Biochemist: An arginine juts from a helix at this site on the target, a bacterial helix-turn-helix domain-containing protein. The binder is a nanobody, numbered sequentially rather than by an antibody scheme.

Target: MSLQIIDSIVSIQVEQQVKEIITVLKPMLEDIISGVTLEYMDYQQASEYLGVSVGTIRKYVTQYGLPVIKIDTVIRFKKSDIDSFMERYKG

Starting nanobody: QVQLQESGGGLVQAGGSLRLSCTASGRTSNIVSMGWFRQAPGKEREFVATVDVDDGYTDYADSVKGRFTISRDNAKNTVYLQMNSLKPEDTAVYYCAALVALPGGRSGGEHYWGQGTQVTVSS

Here is the predicted structure of the unmutated complex.
């Protein structure tokens, strides 16, 4: 088996191993990154956190006093404020 | 901090139209949303419409959807409520409201209210 054929076989196996590692690691990394970003949420992230629509989050802000952070045009919600808000309205 | 001045109320026959306006002044940079609430005699104040000042998202009470339209003048810190197909049950004092975030990126907010403008719809 020539050196060119051996290099080709090794290159194919390395590419397949890299693809398999990426396939396993990518969803795990995405889960870790999501966990790191949950402390401060935008509207969409807050809606997913509470399992409600974005429109419902906007109602919580405008009508029920959910605390909001505004820096220029950027809106964020602190996780602890969301949790405290939900405790005030538990039945 | 934030002052709100409403105008445009009055007496109108059922089926008619009115346009309310509200201008915000003072420390307006922290306004999150502006909108309208109303209070009929003997009833609690109820939500009518709101608009987000940054992205223009609007919401309406079910009782006014399709008849009322909220809009905002980007340059003037002014919101309008176009009220069409008015009904006697729309009779109320209409209050402008602004939700204002705390300065310095702190979490929180406070509603500021106008003095109200009377809308009366006769049958």
């Amino acid at each position: 088996m020539s050196l060119q054929i051996i290099d080709s076989i090794v290159s194919i196996q390395v590419e397949q191993q890299v693809k398999e590692i990426i396939t396993v690691l990518k969803p795990m990394l995405e889960d870790i990154i999501s966990g790191v970003t949950l402390e401060y949420m935008d509207y969409q992230q807050a809606s997913e956190y509470l399992g409600v629509s974005v429109g419902t989050i906007r109602k919580y802000v405008t009508q029920y006093g959910l605390p909001v952070i505004k820096i220029d045009t950027v809106i964020r919600f602190k996780k602890s404020d969301i949790d405290s808000f939900m405790e005030r309205y538990k039945g | 901090q934030v002052q709100l001045q409403e105008s445009g109320g009055g007496l109108v026959q059922a089926g008619g139209s009115l346009r309310l306006s509200c201008t915000a002044s003072g420390r307006t940079s922290n306004i999150v949303s502006m909108g309208w609430f109303r209070q009929a005699p003997g009833k609690e104040r109820e939500f009518v419409a709101t608009v987000d000042v940054d992205d223009g998202y609007t919401d309406y009470a079910d009782s006014v959807k399709g008849r009322f339209t909220i809009s905002r003048d980007n340059a003037k810190n002014t919101v309008y409520l176009q009220m069409n197909s008015l009904k006697p049950e729309d009779t109320a004092v209409y209050y402008c409201a602004a939700l204002v975030a705390l300065p310095g990126g702190r979490s929180g907010g406070e509603h500021y209210w106008g003095q109200g403008t009377q809308v009366t719809v006769s049958s």

How do they meet?

Structural biologist: Every structure and effect here comes from a computed prediction of the interface, not from measurement. That arginine, Arg58, forms salt bridges with the binder's Asp52 and Asp55 and lies against its Tyr57, all in CDR2. Target Lys70 pairs with binder Asp54 and hydrogen-bonds to the backbone of Ile31 in CDR1. CDR3 reaches target Val61, Thr62, Val68, Ile69 and Asp81, while framework Phe47 rests on target Gln63.

Biochemist: Would R106V, in CDR3, tighten or loosen the grip on the target?

Structural biologist: Tighten it, by prediction, so this becomes the parent sequence. Valine only grazes target Val68 and Ile69, as arginine did, but binder Val32 now settles against target Ile75. The benefit may be indirect.

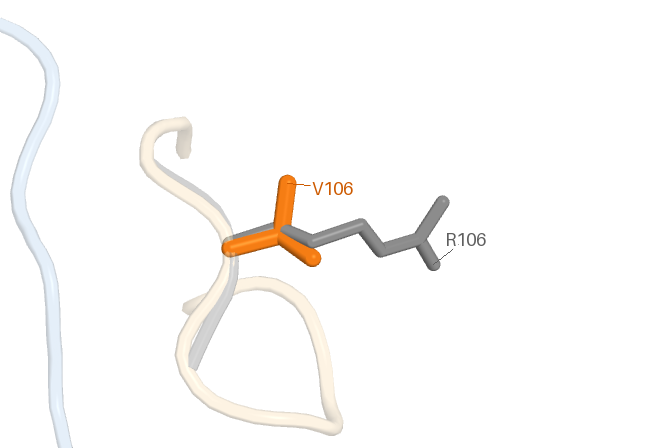
R106V, with the old side chain gray and the new one orange; target residues, blue in these close-ups, are too distant to appear here. The close-ups each come from a single predicted structure, whose polar contacts are dashed; only those that persist from model to model count as bonds in the text.

Biochemist: Does T50R confer improved recognition of the target?

Structural biologist: No, predicted recognition worsens sharply. Thr50 in CDR2 lightly touches target Thr62, and with arginine no reliable complex emerges. A long, positive side chain probably sits badly near target Arg58 and Lys59.

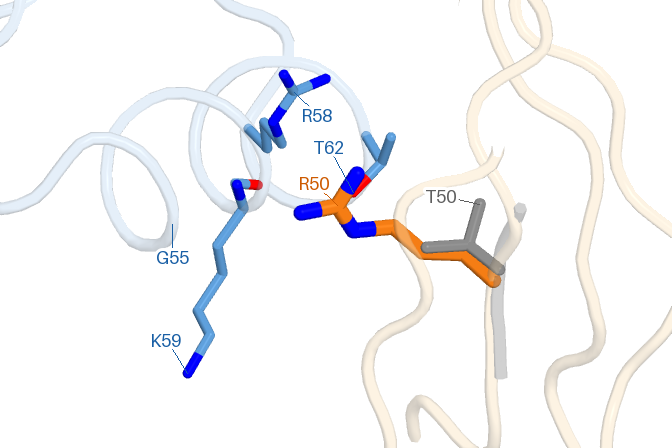
T50R with target Gly55, Arg58, Lys59 and Thr62.

Biochemist: Would the G109T variant be preferred over the parent sequence for engaging the target?

Structural biologist: No; neither is predicted to bind better, so the parent stays. Gly109 in CDR3 has no stable contact, whereas threonine brushes target Leu66, Pro67 and Val68. Binder Leu99 gains packing against target Thr62, and Ala101 against Lys70, but the binder's Ile31 hydrogen bond and Val32 packing disappear.

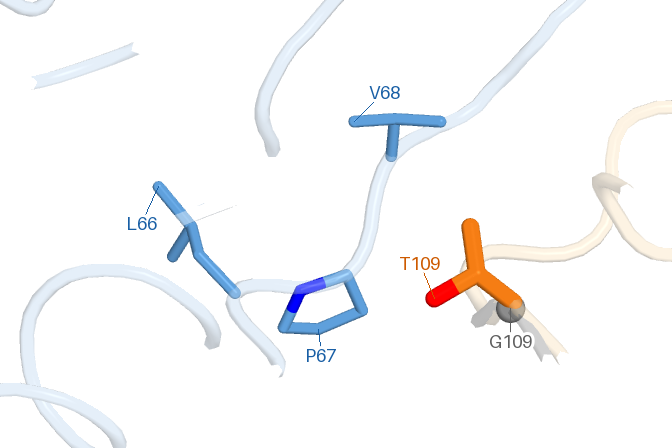
G109T beside target Leu66, Pro67 and Val68.

Biochemist: Would D52P/D59Q/L99I tighten or loosen the grip?

Structural biologist: Loosen it greatly, the prediction says, with no trustworthy pose. In the parent, Asp52 pairs with target Arg58, Asp59 in CDR2 skims target Lys59 and Gln63, and Leu99 in CDR3 rests on target Val61. Losing the salt bridge could matter, but the three replacements cannot be separated here.

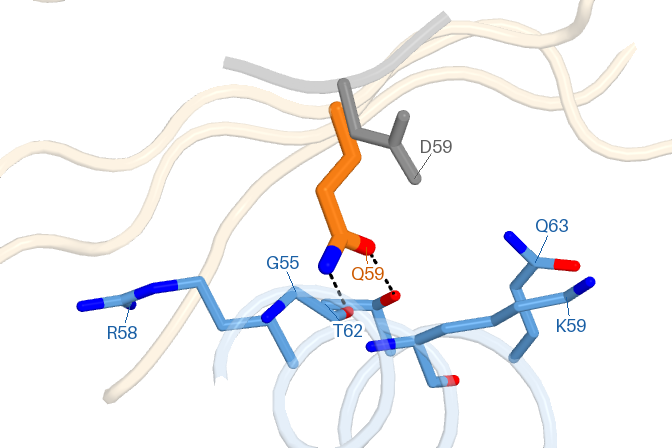
D59Q among target Gly55, Arg58, Lys59, Thr62 and Gln63.

Biochemist: Does D52V/G108Y/H111L improve recognition?

Structural biologist: No, computed recognition is far worse, and the binder cannot be placed with confidence. Besides the Asp52 salt bridge, two CDR3 hydrogen bonds are at stake: Gly108 to target Val68, backbone to backbone, and His111 to the backbone of target Thr62. Any of the replacements could be responsible.

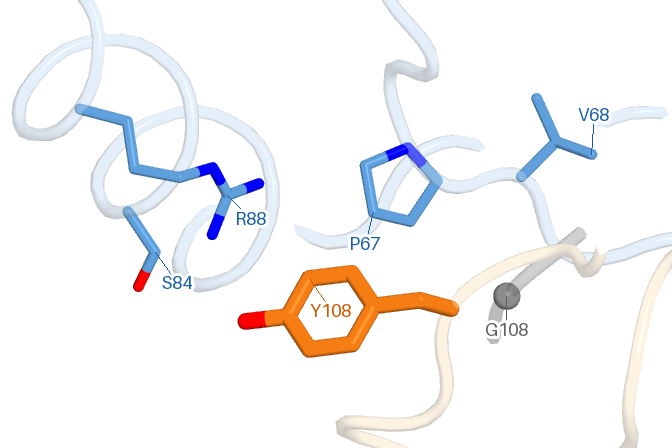
G108Y with target Pro67, Val68, Ser84 and Arg88.

Biochemist: Would G105A be preferred over the parent sequence?

Structural biologist: No, the parent is expected to bind far better. Gly105 in CDR3 merely skirts target Ile69, Lys70 and Ile71, yet alanine leaves the docking uncertain. Perhaps the loop needs a backbone bend that glycine adopts easily, or lacks room for a methyl group.

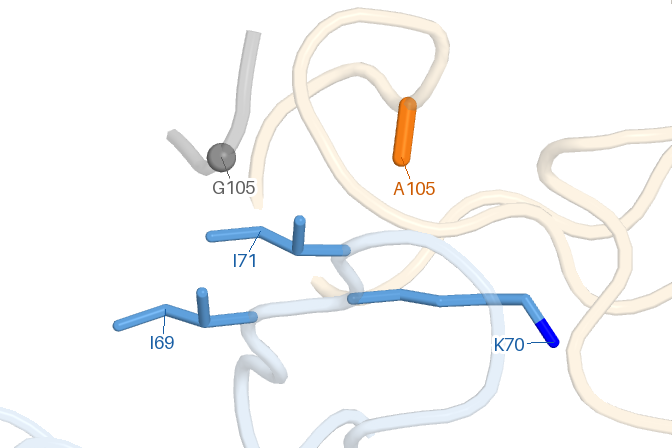
G105A laid onto the parent's pose, near target Ile69, Lys70 and Ile71.

Biochemist: Would G109S tighten or loosen the hold?

Structural biologist: Neither, likely, going by the model, and it is not kept. Serine adds faint contact with target Leu66 and Val68. Binder Asp59 gains a salt bridge to target Lys59, and the trade seen with threonine recurs: the binder's Leu99 and Ala101 gain packing while Ile31 and Val32 lose their interactions.

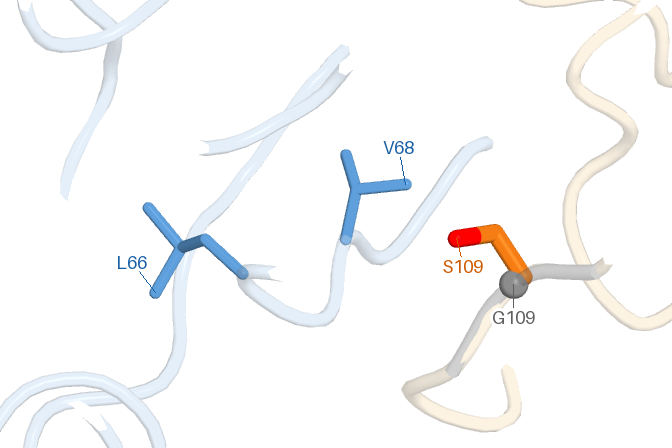
G109S beside target Leu66 and Val68.

Biochemist: Does I31V, in CDR1, confer improved recognition?

Structural biologist: No; predicted recognition is essentially unaffected, so Ile31 stays. Valine makes the same hydrogen bond to target Lys70. That bond uses the binder's backbone, which may be why trimming the side chain matters so little.

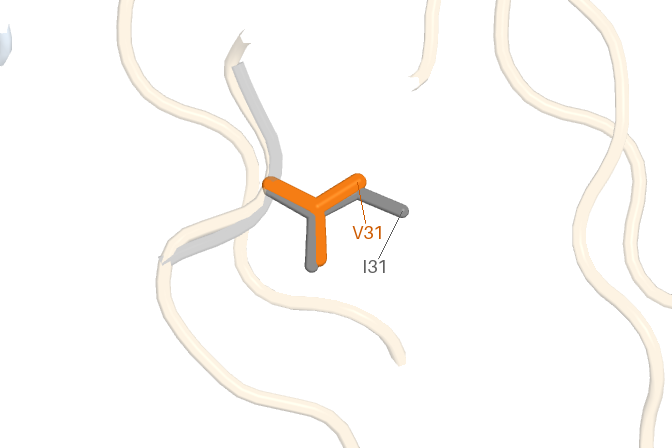
I31V, with no target residue near enough to be drawn.

Biochemist: Would the S107K variant be preferred for engaging the target?

Structural biologist: No, the parent sequence binds far better in the prediction. Ser107 in CDR3 nestles against target Ile69 and hydrogen-bonds to Asp81, while the lysine variant has no dependable pose. Although lysine could complement that aspartate's charge, it is probably too long for the space.

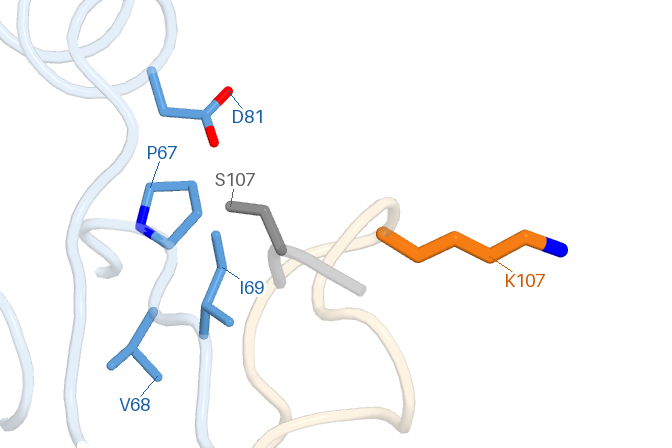
S107K laid onto the parent's pose, with target Pro67, Val68, Ile69 and Asp81.

Biochemist: Would I31R/D54N/G108L strengthen or weaken the grip?

Structural biologist: Weaken it severely, as modelled, leaving no credible arrangement. Asparagine removes the charge with which binder Asp54, lying against target Thr73, pairs with Lys70. The other replacements put long or bulky side chains where the binder's backbone bonds to target Lys70 and Val68. The blame cannot be divided among them.

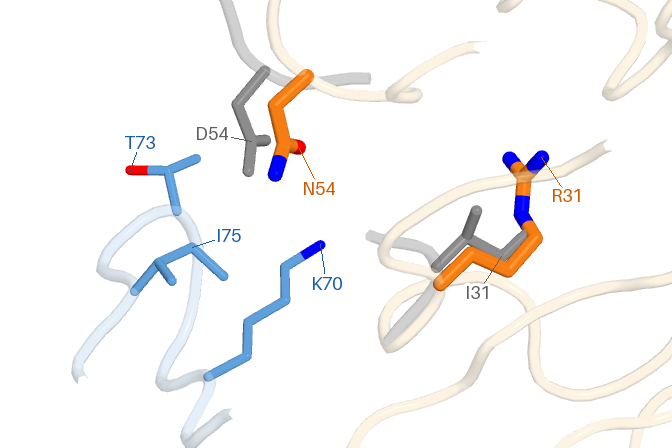
D54N and I31R with target Lys70, Thr73 and Ile75.

Biochemist: Does L99I alone improve recognition?

Structural biologist: No; computed recognition is about the same, and Leu99 remains. Leucine leans on target Val61, whereas isoleucine leans on Thr62, as binder Thr50 now does too. Either hydrophobic shape seems acceptable, which suggests that L99I alone does not explain the D52P/D59Q/L99I result.

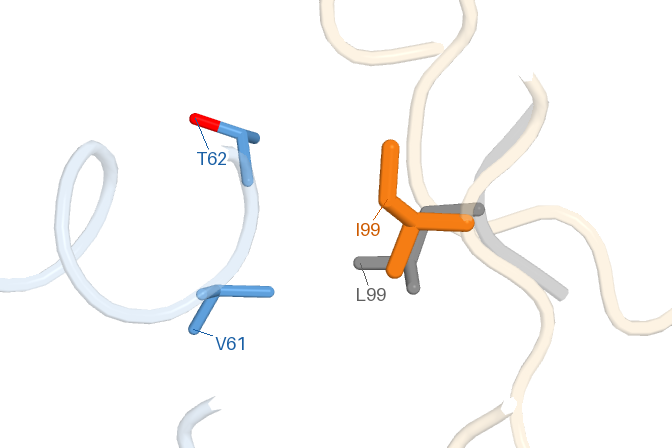
L99I next to target Val61 and Thr62.

Biochemist: Would G108T be favored over the parent sequence?

Structural biologist: No, the parent is predicted to bind much better. Threonine loses the backbone hydrogen bond to target Val68 and only grazes Gly65 and Pro67. Binder Ser107 bonds to the Val68 backbone instead, abandoning target Ile69 and Asp81. Binder Val32 loses its packing, though Thr50 gains some. A side chain here seems to push the loop out of register.

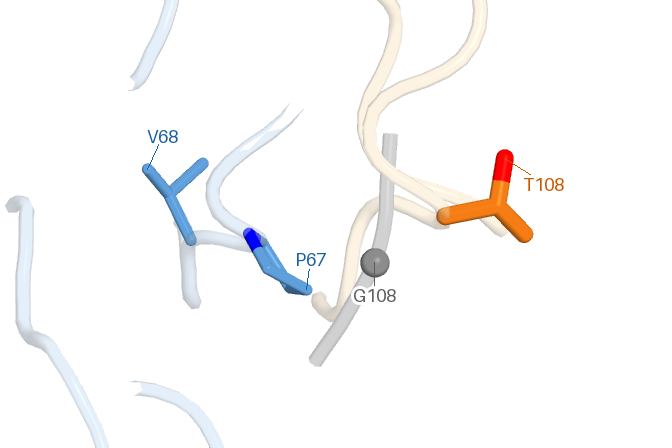
G108T beside target Pro67 and Val68.

Biochemist: Would V106P tighten or loosen the grip?

Structural biologist: Loosen it drastically, by prediction, with the binder's placement unresolved. Val106 has only glancing contact with target Val68 and Ile69, so contacts explain little. Proline restricts the backbone and removes its amide hydrogen, which might distort CDR3.

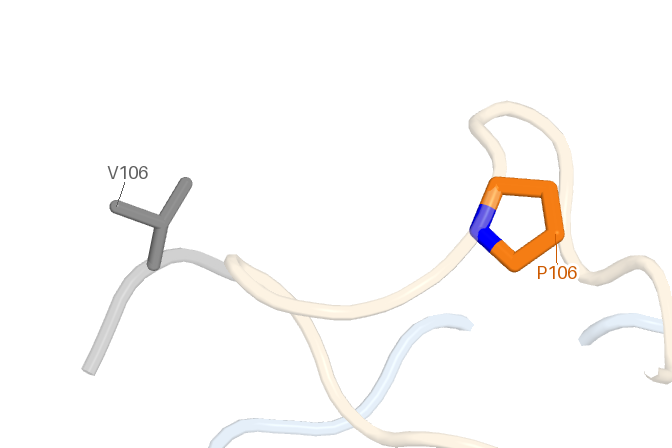
V106P laid onto the parent's pose, with no target residue close enough to show.

Biochemist: Does D59L confer improved recognition of the target?

Structural biologist: Yes, predicted recognition improves, and this variant becomes the parent sequence. Where aspartate scarcely reached target Lys59 and Gln63, leucine packs against Arg58 and Lys59. Binder Thr50 also closes onto target Thr62, and Tyr57 onto Gly55. Arginine and lysine carry their charges on long hydrocarbon stems, which plausibly give leucine a surface to cover.

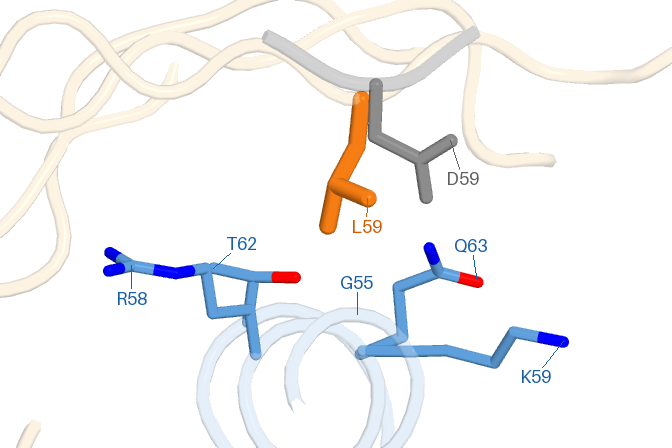
D59L among target Gly55, Arg58, Lys59, Thr62 and Gln63.

Biochemist: Would N30D/L102T/G109T be preferred over this new parent?

Structural biologist: No; neither is expected to bind better, so the parent stands. Position 30 in CDR1 just reaches target Lys70 either way, and position 102 in CDR3 has no lasting contact before or after. Thr109 again brushes target Leu66, Pro67 and Val68. Binder Ala101 gains packing against target Lys70, while Thr50 loses it against Thr62.

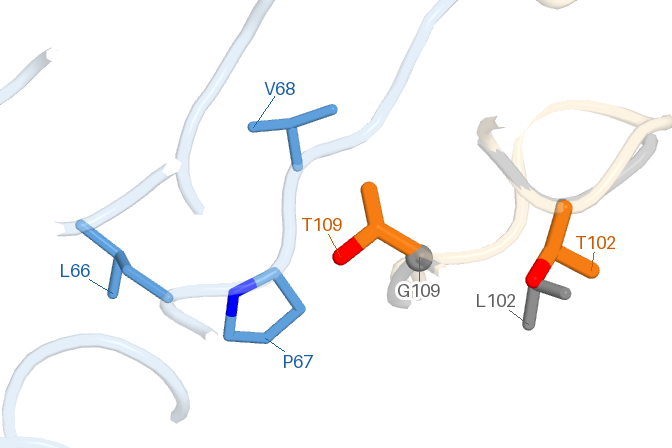
G109T and L102T with target Leu66, Pro67 and Val68.

Biochemist: Would G108L by itself tighten or loosen the hold?

Structural biologist: Loosen it greatly, in the model. Like threonine, leucine forfeits the backbone bond to target Val68 and merely skims Gly65 and Pro67, while binder Ser107 comes away from target Ile69. Polar and hydrophobic replacements fare alike, so glycine's small size or backbone freedom is probably what counts.

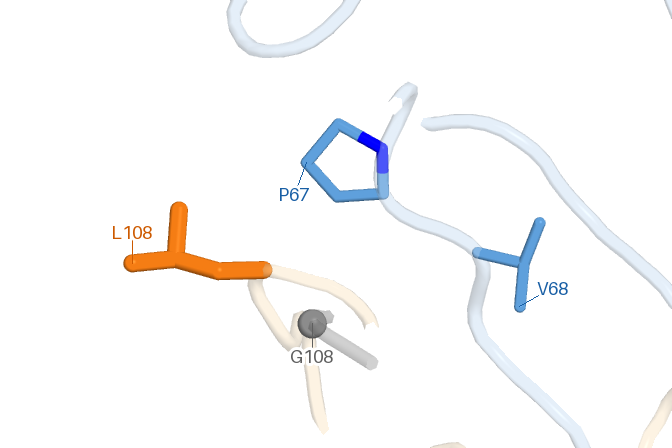
G108L beside target Pro67 and Val68.

Biochemist: Does L102T/G109T/H111Y improve recognition?

Structural biologist: Yes, computed recognition improves, and all three replacements enter the parent sequence. Tyr111 keeps histidine's hydrogen bond to the backbone of target Thr62 and adds packing against that residue. Thr102 still has no steady partner, Thr109 lightly meets target Leu66 through Val68, and binder Ala101 gains contact with target Lys70. Since the other two replacements brought no gain alongside N30D, the larger aromatic ring is the likeliest contributor, although no variant isolates it.

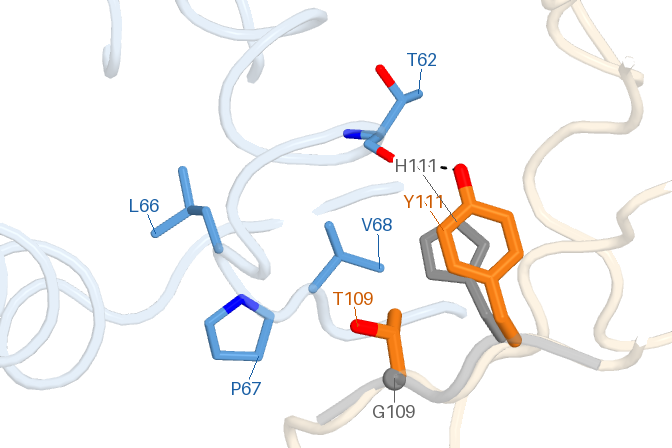
H111Y and G109T with target Thr62, Leu66, Pro67 and Val68.

Biochemist: Would N30K/S107E/G108T be preferred over the parent sequence?

Structural biologist: No, the parent is predicted to bind far better. Lys30 gains a hydrogen bond to the backbone of target Lys70. Glu107 packs against target Ile69 and Lys78 and forms a salt bridge with the latter, but puts a negative charge near Asp81, serine's former partner. Thr108 again lacks the backbone bond to target Val68. Binder Val32 gains packing on Val68, while Ala101 loses its own on Lys70. The new contacts apparently cannot offset the losses, and G108T was already very damaging alone.

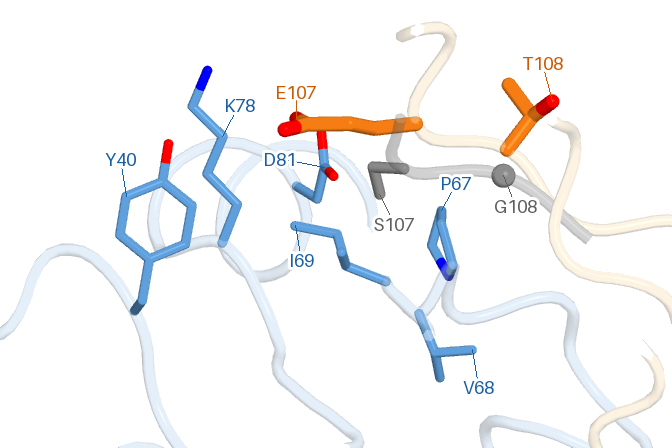
S107E and G108T with target Tyr40, Pro67, Val68, Ile69, Lys78 and Asp81.

Biochemist: Which design comes out best overall?

Structural biologist: The one carrying D59L/L102T/R106V/G109T/H111Y. It is predicted to bind far better than the starting nanobody, and its interface is modelled with confidence.

Final nanobody: QVQLQESGGGLVQAGGSLRLSCTASGRTSNIVSMGWFRQAPGKEREFVATVDVDDGYTLYADSVKGRFTISRDNAKNTVYLQMNSLKPEDTAVYYCAALVATPGGVSGTEYYWGQGTQVTVSS

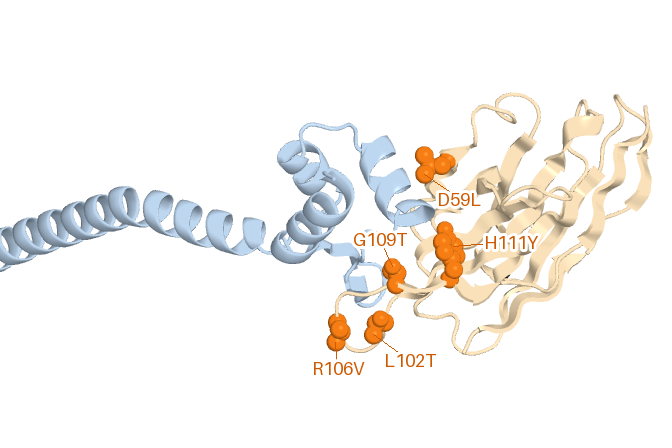
The whole final complex, with the target pale blue, the binder pale orange and the side chains that differ from the start as orange spheres.

Biochemist: What does this target want from a binder?

Structural biologist: Along the target's helix, the predictions favor charge pairing backed by packing. The binder's Asp52 and Asp55 meet Arg58, while its Tyr57 and a hydrophobic Leu59 cover the surface from Gly55 to Lys59. Near target Val61 and Thr62, they favor a compact Thr50, leucine or isoleucine at binder position 99, and probably tyrosine at 111. Target Lys70 takes the binder's acidic Asp54 and a backbone bond from position 31, where isoleucine or valine serves. The case for those aspartates rests mainly on contacts, since none is replaced alone.

Beside target Val68 and Ile69, the predictions favor a closely fitting CDR3: Gly105, Val106, a small hydrogen-bonding Ser107 facing target Asp81, and above all Gly108 for its backbone bond. Binder positions 102 and 109 appear more forgiving. The things to avoid are arginine at 50, even the small addition of alanine at 105, proline at 106, long charged residues at 107, and added bulk at 108.